# Reading an antibody interface, side chain by side chain

The target was a thermonuclease family protein from Methylobacterium organophilum.

Target sequence: MKRVGWGSLGLVALALSGAAQAGETVTGKATVLEGDTLLVGGRVIGLYGLAAPGLQEICLNGKSLPYRCGLQSAQALEHHVRGATLHCQIVQGIDAAGRALSICHKDEEDLNAWMVSHGHAMAERTGDRPYATAELPAWARREGLWSGSFADPAERQRDSYTSLGAVAGIVTEGMRP

Starting antibody Fv, numbered sequentially along each chain: VH: QVQLVQSGAEVKKPGSSVKVSCKASGGTFFSLFTSWVRQAPGQGLEWMGWIVRFTGHTNYAQKFQGRVIITADESSNTAYMELNSLKSEDTAVYYCAKDPLSSSSKFERSYNIKFSIWGQGTMVTVSS VL: DIVLTQTPLSLPVSLGDQASISCRSSQSLQLSAGIDYLHWYLQKPGQSPKLLIYKASNRFSGVPDRFSGSGSGTDFTLKISRVEAEDLGVYFCSQALNLENITFGAGTKLELK

The two are predicted to dock like this:
């Protein structure tokens, strides 16, 4: 795989040479950028089907005290993937932030599902919603974000792209997903 | 008005180490990466590595792997670059650089690294 | 490593001339259609580098419209429609498609004849 011409035997497997394509797999150790965003094989990977609070986001815990929920989500992801090689299959192309939206595996474990099922990220409410069911145990056990209240991370991120943006809906521990 | 202020010039002997500081002031809370770039006299720019804010993850150019250590102190908004086992070829100006999200657009969430803000540079001279 | 080759390495001009600087990449810098992670910097004598153009064609805040960037994939061009004295210095292209190994071109010195 030293020359681009030899990549004609398949998709260019190296992350260094082309536009993101659905079905492509990116493999490597991860650098965690945010609770829903990784650097793998030189590529910026967004975890498909979920959103985590931004790195500097503040949430309220079960005692209504502020905590750095975005940092906590990122640290949980980092601790979970430390030292591991991830396999990230691109499911959609590049999003508005320049991330290749992917489902990543640590060995046989769906990492996206792990984040949602432990309350480190909120499952997307729109689209094909692949992780809506996986979210229910975290909600029921009041894990992570579900221990208190937080702004909907996907709505918060959407608001950052508009000049008049809607205020992200506040999600409380009692709301069913 | 984000500013990056670096520590002063240093003269070092071969085999020693140098540690350069880079203090950020202003609205840099959204910037994930602090990068270090060097420039030998009369030469081009050479990326050395970066550190991710808060998590402390680092990535180094292969050329410097094993000799460079990039760290950060979040309480003082200061990043550090330490280069060990100095050689005369390490004589250069060392820059820190960042891209605060607010400097691009308040609505852009971007993970590409561009260097919109640079420190003033720190001259490190390695001579026997 | 993604290698960036700049030409020319030295570009003598008279004030008011049009100038054109090329950057060729060893690999495509295209992230997706219409988005190339190639940036241009200017370093004036005695100063730190300054960002001019990002993502091949976008002028950074405060950069005069006489600067324009173009190109995609592997071939990129920076043009200055009318060179002014404050434009003199060294121009560098940089790629940040591979965030684990950011690289620069060798530079093009824009100088008076």

Nothing here was measured at the bench: every structure and every effect on binding is a model's prediction.

## The heavy-chain CDR-H3 loop

The first trial, heavy-chain Arg109Asn + light-chain Ser32Asp, was predicted to impair binding, so the starting design remained the incumbent, the best so far. Arg109 had formed salt bridges with target Glu34 and Asp36; the short, neutral asparagine reached only target Ala97. Asp32 kept serine's contact with target Ile94. The antibody shifted and heavy-chain Lys106 took over Asp36, apparently without making up the loss.

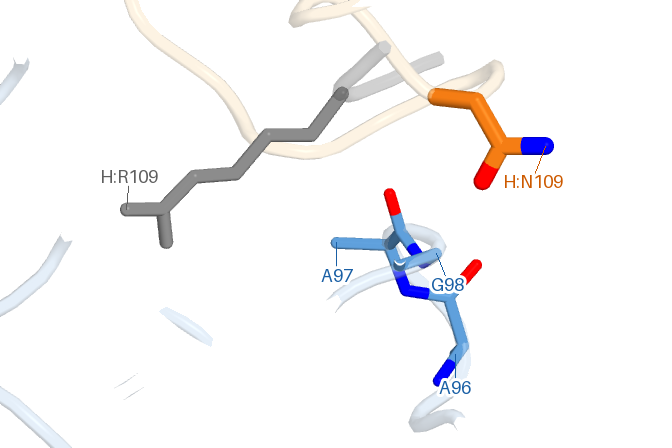
Heavy-chain Arg109Asn near target Ala96, Ala97 and Gly98, with the old binder overlaid on the new pose, the old side chain gray, the new one orange and the target blue. Each close-up shows one of several predicted models, with close polar atoms joined by dashes; the text follows the consensus of the predictions, so the two can differ.

Heavy-chain Leu32Phe + Tyr111Arg was predicted to impair binding severely. Tyr111 had lain against target Leu33, Thr37, Val44, Ala97 and Arg99 while hydrogen-bonding to Glu34, whereas heavy-chain Leu32 only grazed the target. No reliable complex emerged. Perhaps arginine suited neither the nonpolar neighbors nor the positive Arg99.

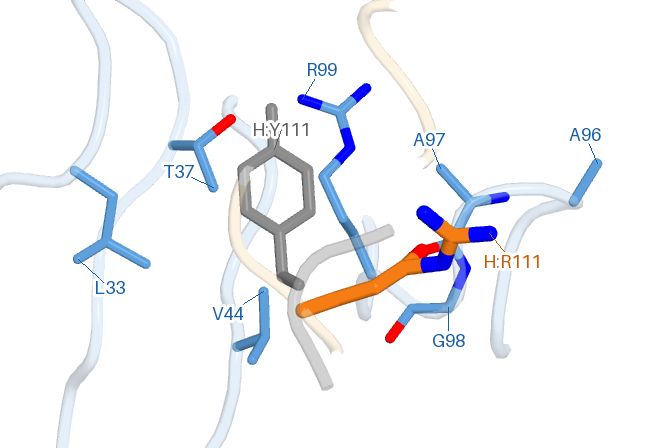
Heavy-chain Tyr111Arg among target Leu33, Thr37, Val44 and Arg99.

Heavy-chain Arg109Trp + light-chain Leu31Ile was also predicted to impair binding sharply. Tryptophan, unable to form salt bridges, found no lasting partner. Ile31 still touched target Ile94 but lost leucine's contact with Gly98 and its backbone hydrogen bond to Ala20, and the antibody shifted.

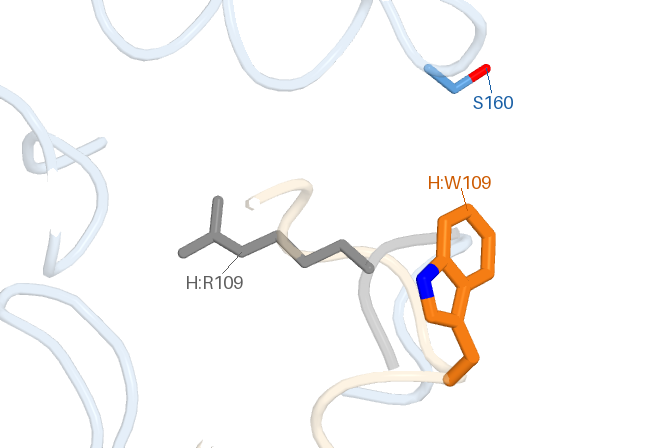
Heavy-chain Arg109Trp near target Ser160, with the old binder overlaid on the new pose.

With heavy-chain Glu108Ile + Tyr111Ala, binding was predicted to be greatly impaired. The antibody docked differently: Ile108 met target Phe150 and Ala151, and Ala111 met target Trp139, Arg142 and Trp146. Removing the tyrosine ring may have cost the original site its anchor.

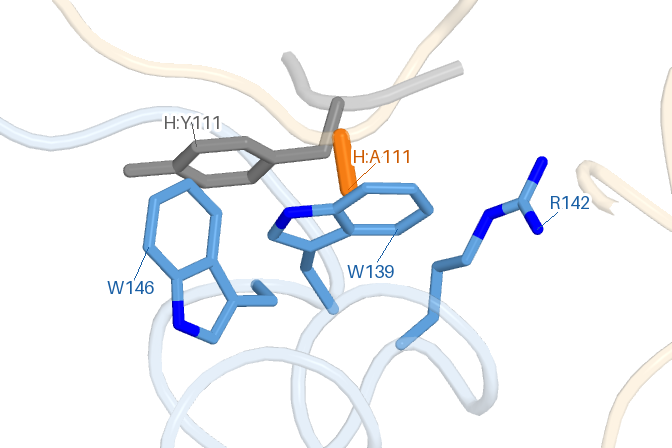
Heavy-chain Tyr111Ala beside target Trp139, Arg142 and Trp146, with the old binder overlaid on the new pose.

Heavy-chain Phe107Asp + Tyr111Val + light-chain Ser28Phe was predicted to impair binding heavily. Phe107 had touched target Ser160, and Ser28 target Ser17; now the antibody could not be placed with confidence. Valine is nonpolar but lacks tyrosine's reach and hydroxyl, one possible cause among three.

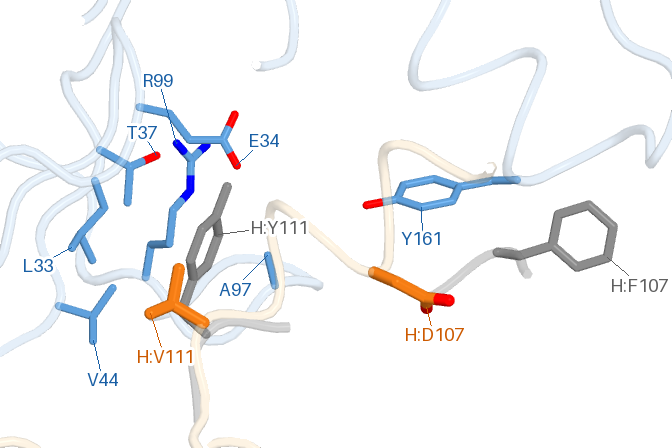
Heavy-chain Tyr111Val + Phe107Asp with target Leu33, Glu34, Val44 and Tyr161.

The next trial, heavy-chain Leu32Tyr + Lys106Tyr + Arg109Gln, was predicted to impair binding greatly, again leaving the complex uncertain. Heavy-chain Leu32 and Lys106 had contributed little direct contact, but the combination removed two positive charges from a loop facing target Glu34 and Asp36.

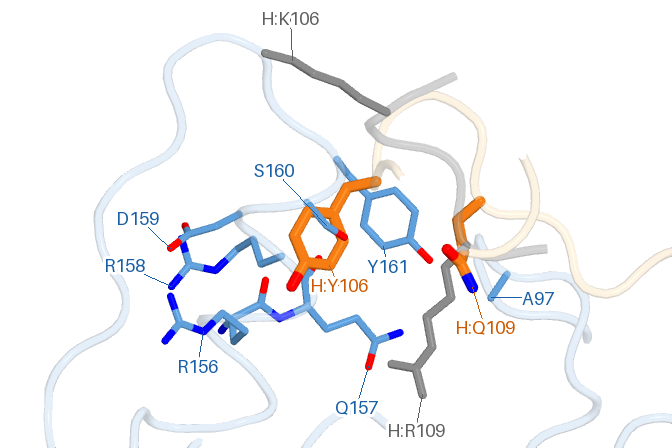
Heavy-chain Arg109Gln + Lys106Tyr near target Ala97 and Arg156 through Tyr161, with the variant overlaid on the earlier pose.

Even the mild-looking heavy-chain Ser110Leu + Tyr111Phe was predicted to impair binding severely, with no dependable docking. Phenylalanine lacks the hydroxyl that had bonded to target Glu34. Ser110 had no regular partner, but a bulky leucine there might have disturbed the loop.

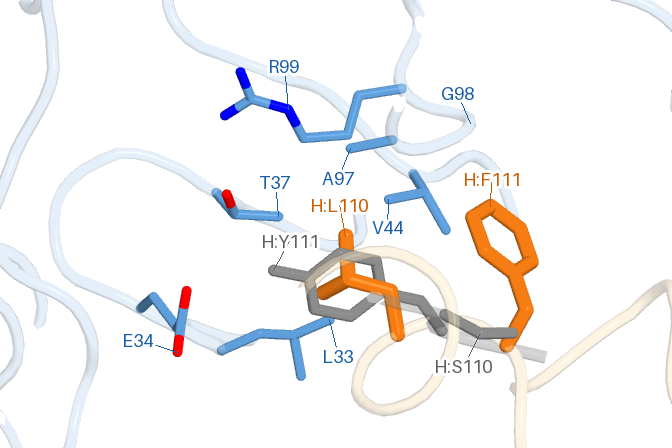
Heavy-chain Tyr111Phe + Ser110Leu near target Glu34, Val44, Ala97 and Arg99.

## CDR-H1 and the light-chain CDR-L3 loop

Heavy-chain Phe30Tyr + light-chain Asn98Tyr was predicted to impair binding. Tyr30 added target Leu55 to phenylalanine's contact with Gln56, and Tyr98 rested against target Gly42 and Arg43, where asparagine had only brushed Gly42. Light-chain Glu100 lost touch with target Leu39, but these contacts did not clearly explain the decline.

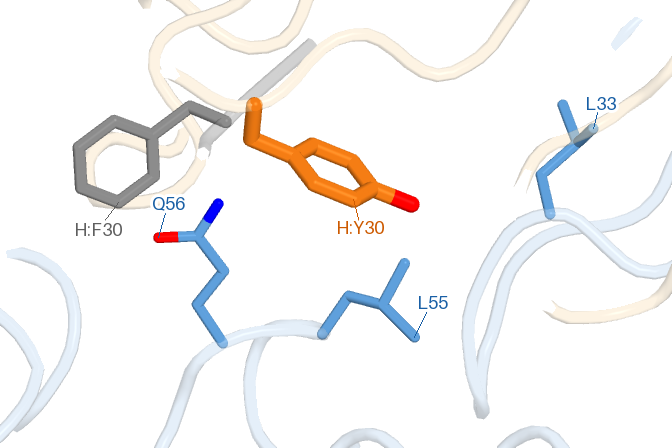
Heavy-chain Phe30Tyr beside target Leu33, Leu55 and Gln56.

For heavy-chain Tyr111Thr + light-chain Leu31Lys + Leu97Phe, the model predicted badly impaired binding. It offered no trustworthy arrangement to inspect. Threonine has a hydroxyl but probably could not span tyrosine's site, while lysine brought charge to a position that had faced nonpolar target Ile94.

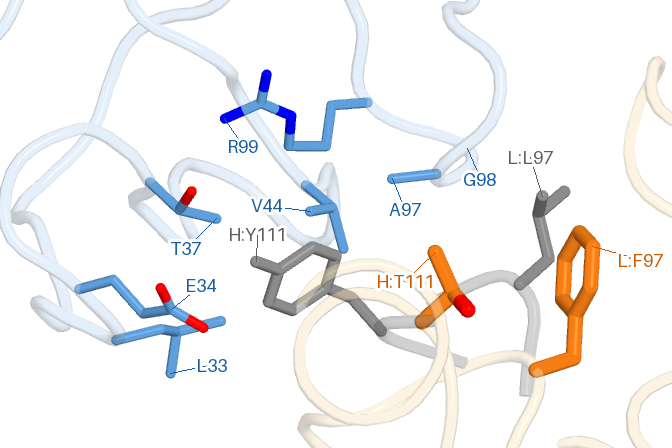
Heavy-chain Tyr111Thr + light-chain Leu97Phe near target Leu33, Glu34, Val44 and Arg99.

Heavy-chain Phe33Leu + Tyr111Lys + light-chain Leu99Thr was likewise predicted to impair binding greatly. The original residues had covered a largely nonpolar patch including target Leu33, Leu39 and Val44. Smaller or charged side chains plausibly covered it poorly, though the complex was too uncertain to tell.

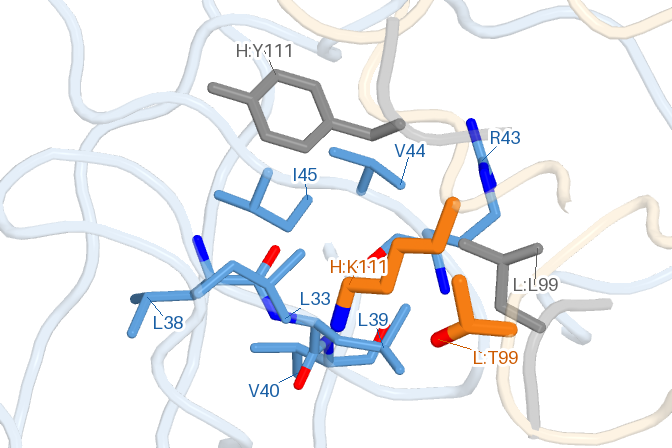
Heavy-chain Tyr111Lys + light-chain Leu99Thr near target Leu33, Leu39 and Val44, with the variant overlaid on the earlier pose.

Heavy-chain Ser102Gly + light-chain Leu99His was predicted to improve binding and became the incumbent. His99 kept leucine's contact with target Leu39 and its backbone hydrogen bond to Gly42, and its ring also reached Val44. Gly102 merely brushed target Gln56, but may have let CDR-H3 settle differently: heavy-chain Lys106 took over target Asp36, and Arg109 moved away from the like-charged target Arg99. Heavy-chain Phe33 also gained target Leu39. Neither replacement could be credited alone.

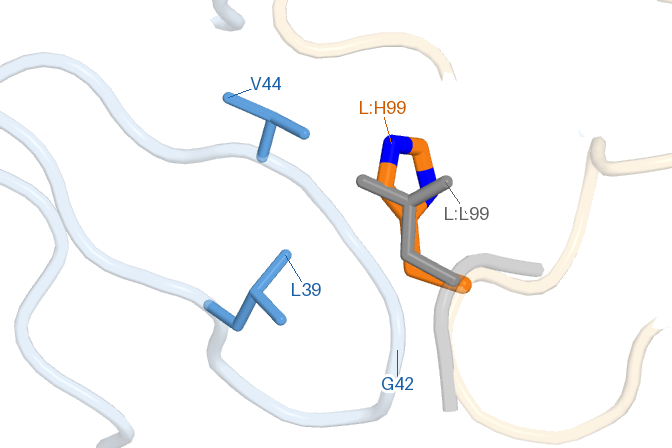
Light-chain Leu99His against target Leu39, Gly42 and Val44.

## CDR-H3 and the light-chain CDR-L1 loop

On this new background, heavy-chain Arg109Leu + light-chain Ser32Ile was predicted to impair binding sharply. Arginine's salt bridge to target Glu34 and hydrogen bond to Gln56 gave way to glancing contacts. Ile32 added target Ala20 alongside Ile94, apparently too little compensation for the lost charge pair.

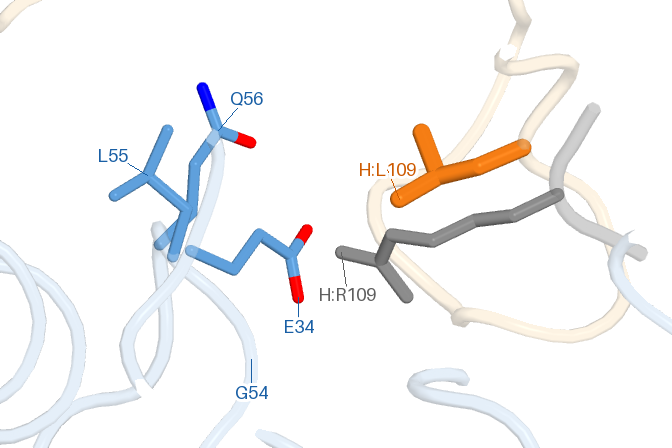
Heavy-chain Arg109Leu near target Glu34, Leu55 and Gln56.

Heavy-chain Ser105Met + light-chain Ser28Leu was predicted to impair binding. The serines had sat against target Ser160 and Ser17, respectively, while their larger successors only skimmed Gln157 and Ala15. The antibody shifted and heavy-chain Lys106 lost its salt bridge, suggesting that extra bulk fitted poorly in at least one place.

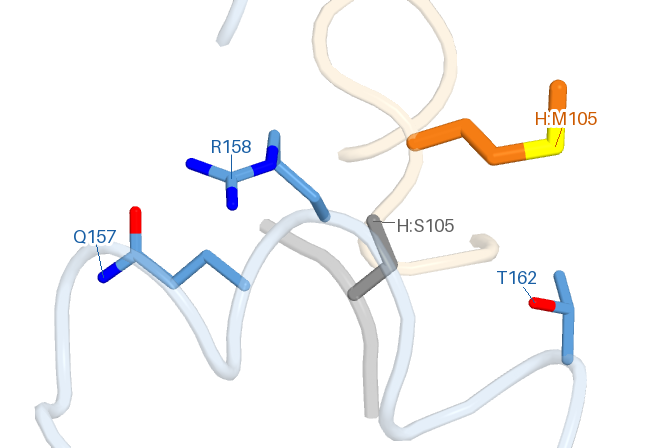
Heavy-chain Ser105Met near target Gln157, Arg158 and Thr162, with the old binder overlaid on the new pose.

Adding two acids, heavy-chain Ser104Asp + light-chain Ser32Glu, was also predicted to impair binding. Ser104 had grazed target Arg156, yet aspartate formed no salt bridge there. Glu32 simply retained target Ile94, which offers a charge no partner. The complex shifted, again separating heavy-chain Lys106 from target Asp36.

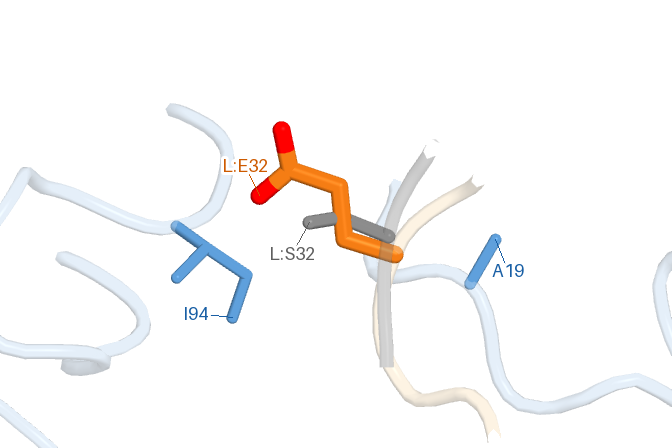
Light-chain Ser32Glu beside target Ala19 and Ile94.

Binding was predicted to be impaired by heavy-chain Ser110Thr + Tyr111Phe. Thr110, like serine, only brushed target Ala97. Phe111 occupied tyrosine's site but could not hydrogen-bond to target Glu34, suggesting that the hydroxyl mattered. The antibody also shifted, returning heavy-chain Arg109 to target Asp36 and the neighborhood of Arg99.

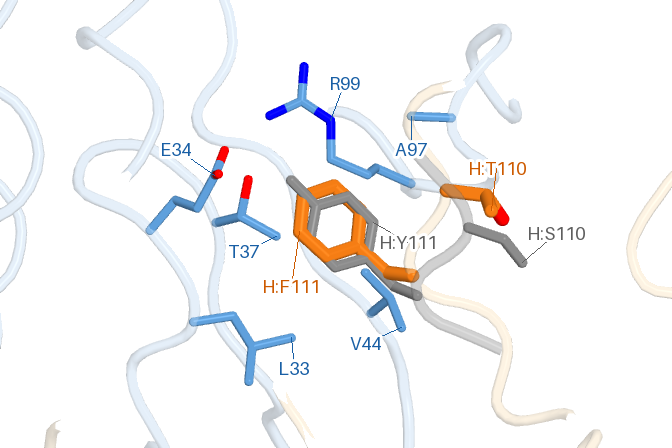
Heavy-chain Tyr111Phe + Ser110Thr with target Leu33, Glu34, Thr37, Val44, Ala97 and Arg99.

## The heavy-chain CDR-H1 and CDR-H2 loops

Heavy-chain Phe30Tyr + Leu32Tyr + Thr55Asn was predicted to improve binding, and all three were carried into the incumbent. Tyr30 again added target Leu55. Tyr32 preserved leucine's contact with target Leu33 and gave Glu34 another hydrogen bond. Where threonine had hardly reached target Val32, the amide of Asn55 bonded to that residue's backbone and to Glu78. Heavy-chain Phe54 gained target Val32 and Ala74 while leaving Arg68. The new hydrogen bonds plausibly helped, although both tyrosines had appeared in losing combinations, a reminder that a trial judges its replacements together.

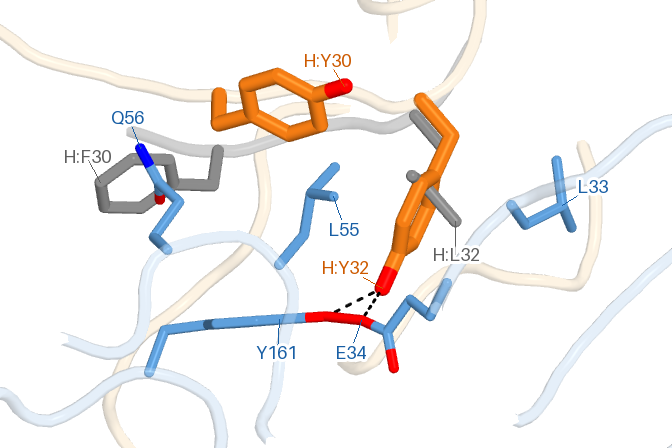
Heavy-chain Leu32Tyr + Phe30Tyr beside target Leu33, Glu34, Leu55 and Gln56.

Heavy-chain His57Asn + Lys106Arg + light-chain His99Phe was predicted to impair binding. Asn57 lost histidine's hydrogen bond to target Glu78 and its close fit against Thr31. Lys106 had by now no steady partner, and arginine there approached target Arg156, a likely repulsion. Phe99 kept histidine's contacts, making the heavy-chain replacements the likelier causes as the antibody shifted.

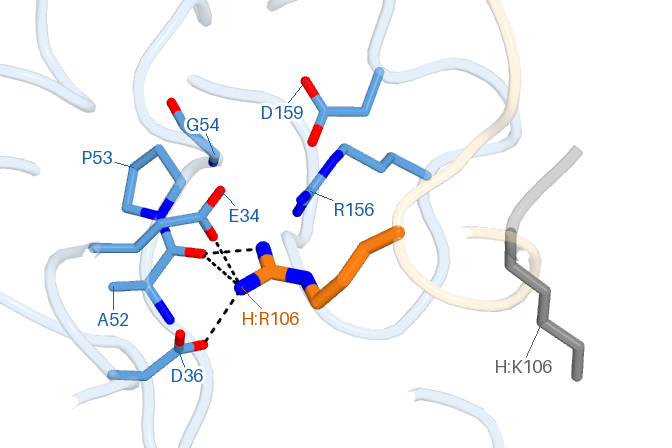
Heavy-chain Lys106Arg near target Glu34, Asp36, Arg156 and Asp159, with the old binder overlaid on the new pose.

## The whole interface

The best design carried heavy-chain Phe30Tyr + Leu32Tyr + Thr55Asn + Ser102Gly + light-chain Leu99His. It was predicted to improve binding greatly over the start, with a confidently modelled interface.

Final sequence: VH: QVQLVQSGAEVKKPGSSVKVSCKASGGTFYSYFTSWVRQAPGQGLEWMGWIVRFNGHTNYAQKFQGRVIITADESSNTAYMELNSLKSEDTAVYYCAKDPLGSSSKFERSYNIKFSIWGQGTMVTVSS VL: DIVLTQTPLSLPVSLGDQASISCRSSQSLQLSAGIDYLHWYLQKPGQSPKLLIYKASNRFSGVPDRFSGSGSGTDFTLKISRVEAEDLGVYFCSQALNHENITFGAGTKLELK

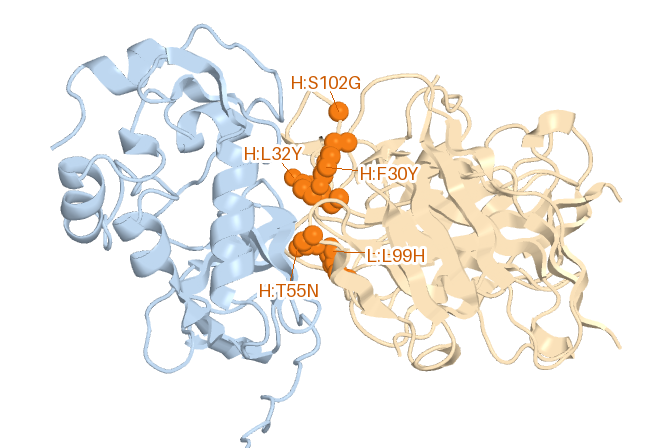
The final complex, with the target pale blue, the binder pale orange and side chains that differ from the start as orange spheres.

The predictions favored surrounding target Glu34 with complementary partners: a positive arginine at heavy-chain 109 and tyrosines at heavy-chain 32 and 111, whose rings covered neighboring surface while their hydroxyls could donate hydrogen bonds. Target Glu78 was served by the polar heavy-chain Asn55 and His57.

Around these acids, the favored design laid aromatic side chains over nonpolar surface. Heavy-chain Tyr30, Phe33, Trp50 and Phe54 together covered target Leu33, Leu39, Leu55 and Leu71. Light-chain His99 spanned target Leu39 and Val44 while bonding backbone to backbone with Gly42, and light-chain Leu31 met target Ile94.

The predictions argued against giving up heavy-chain Tyr111 or Arg109, since every variant that did so lost, though always with other replacements present. More tentatively, they favored keeping small serines at heavy-chain 105 and 110 and light-chain 28 and 32, and avoiding unpaired acids or a positive charge close to target Arg99 or Arg156.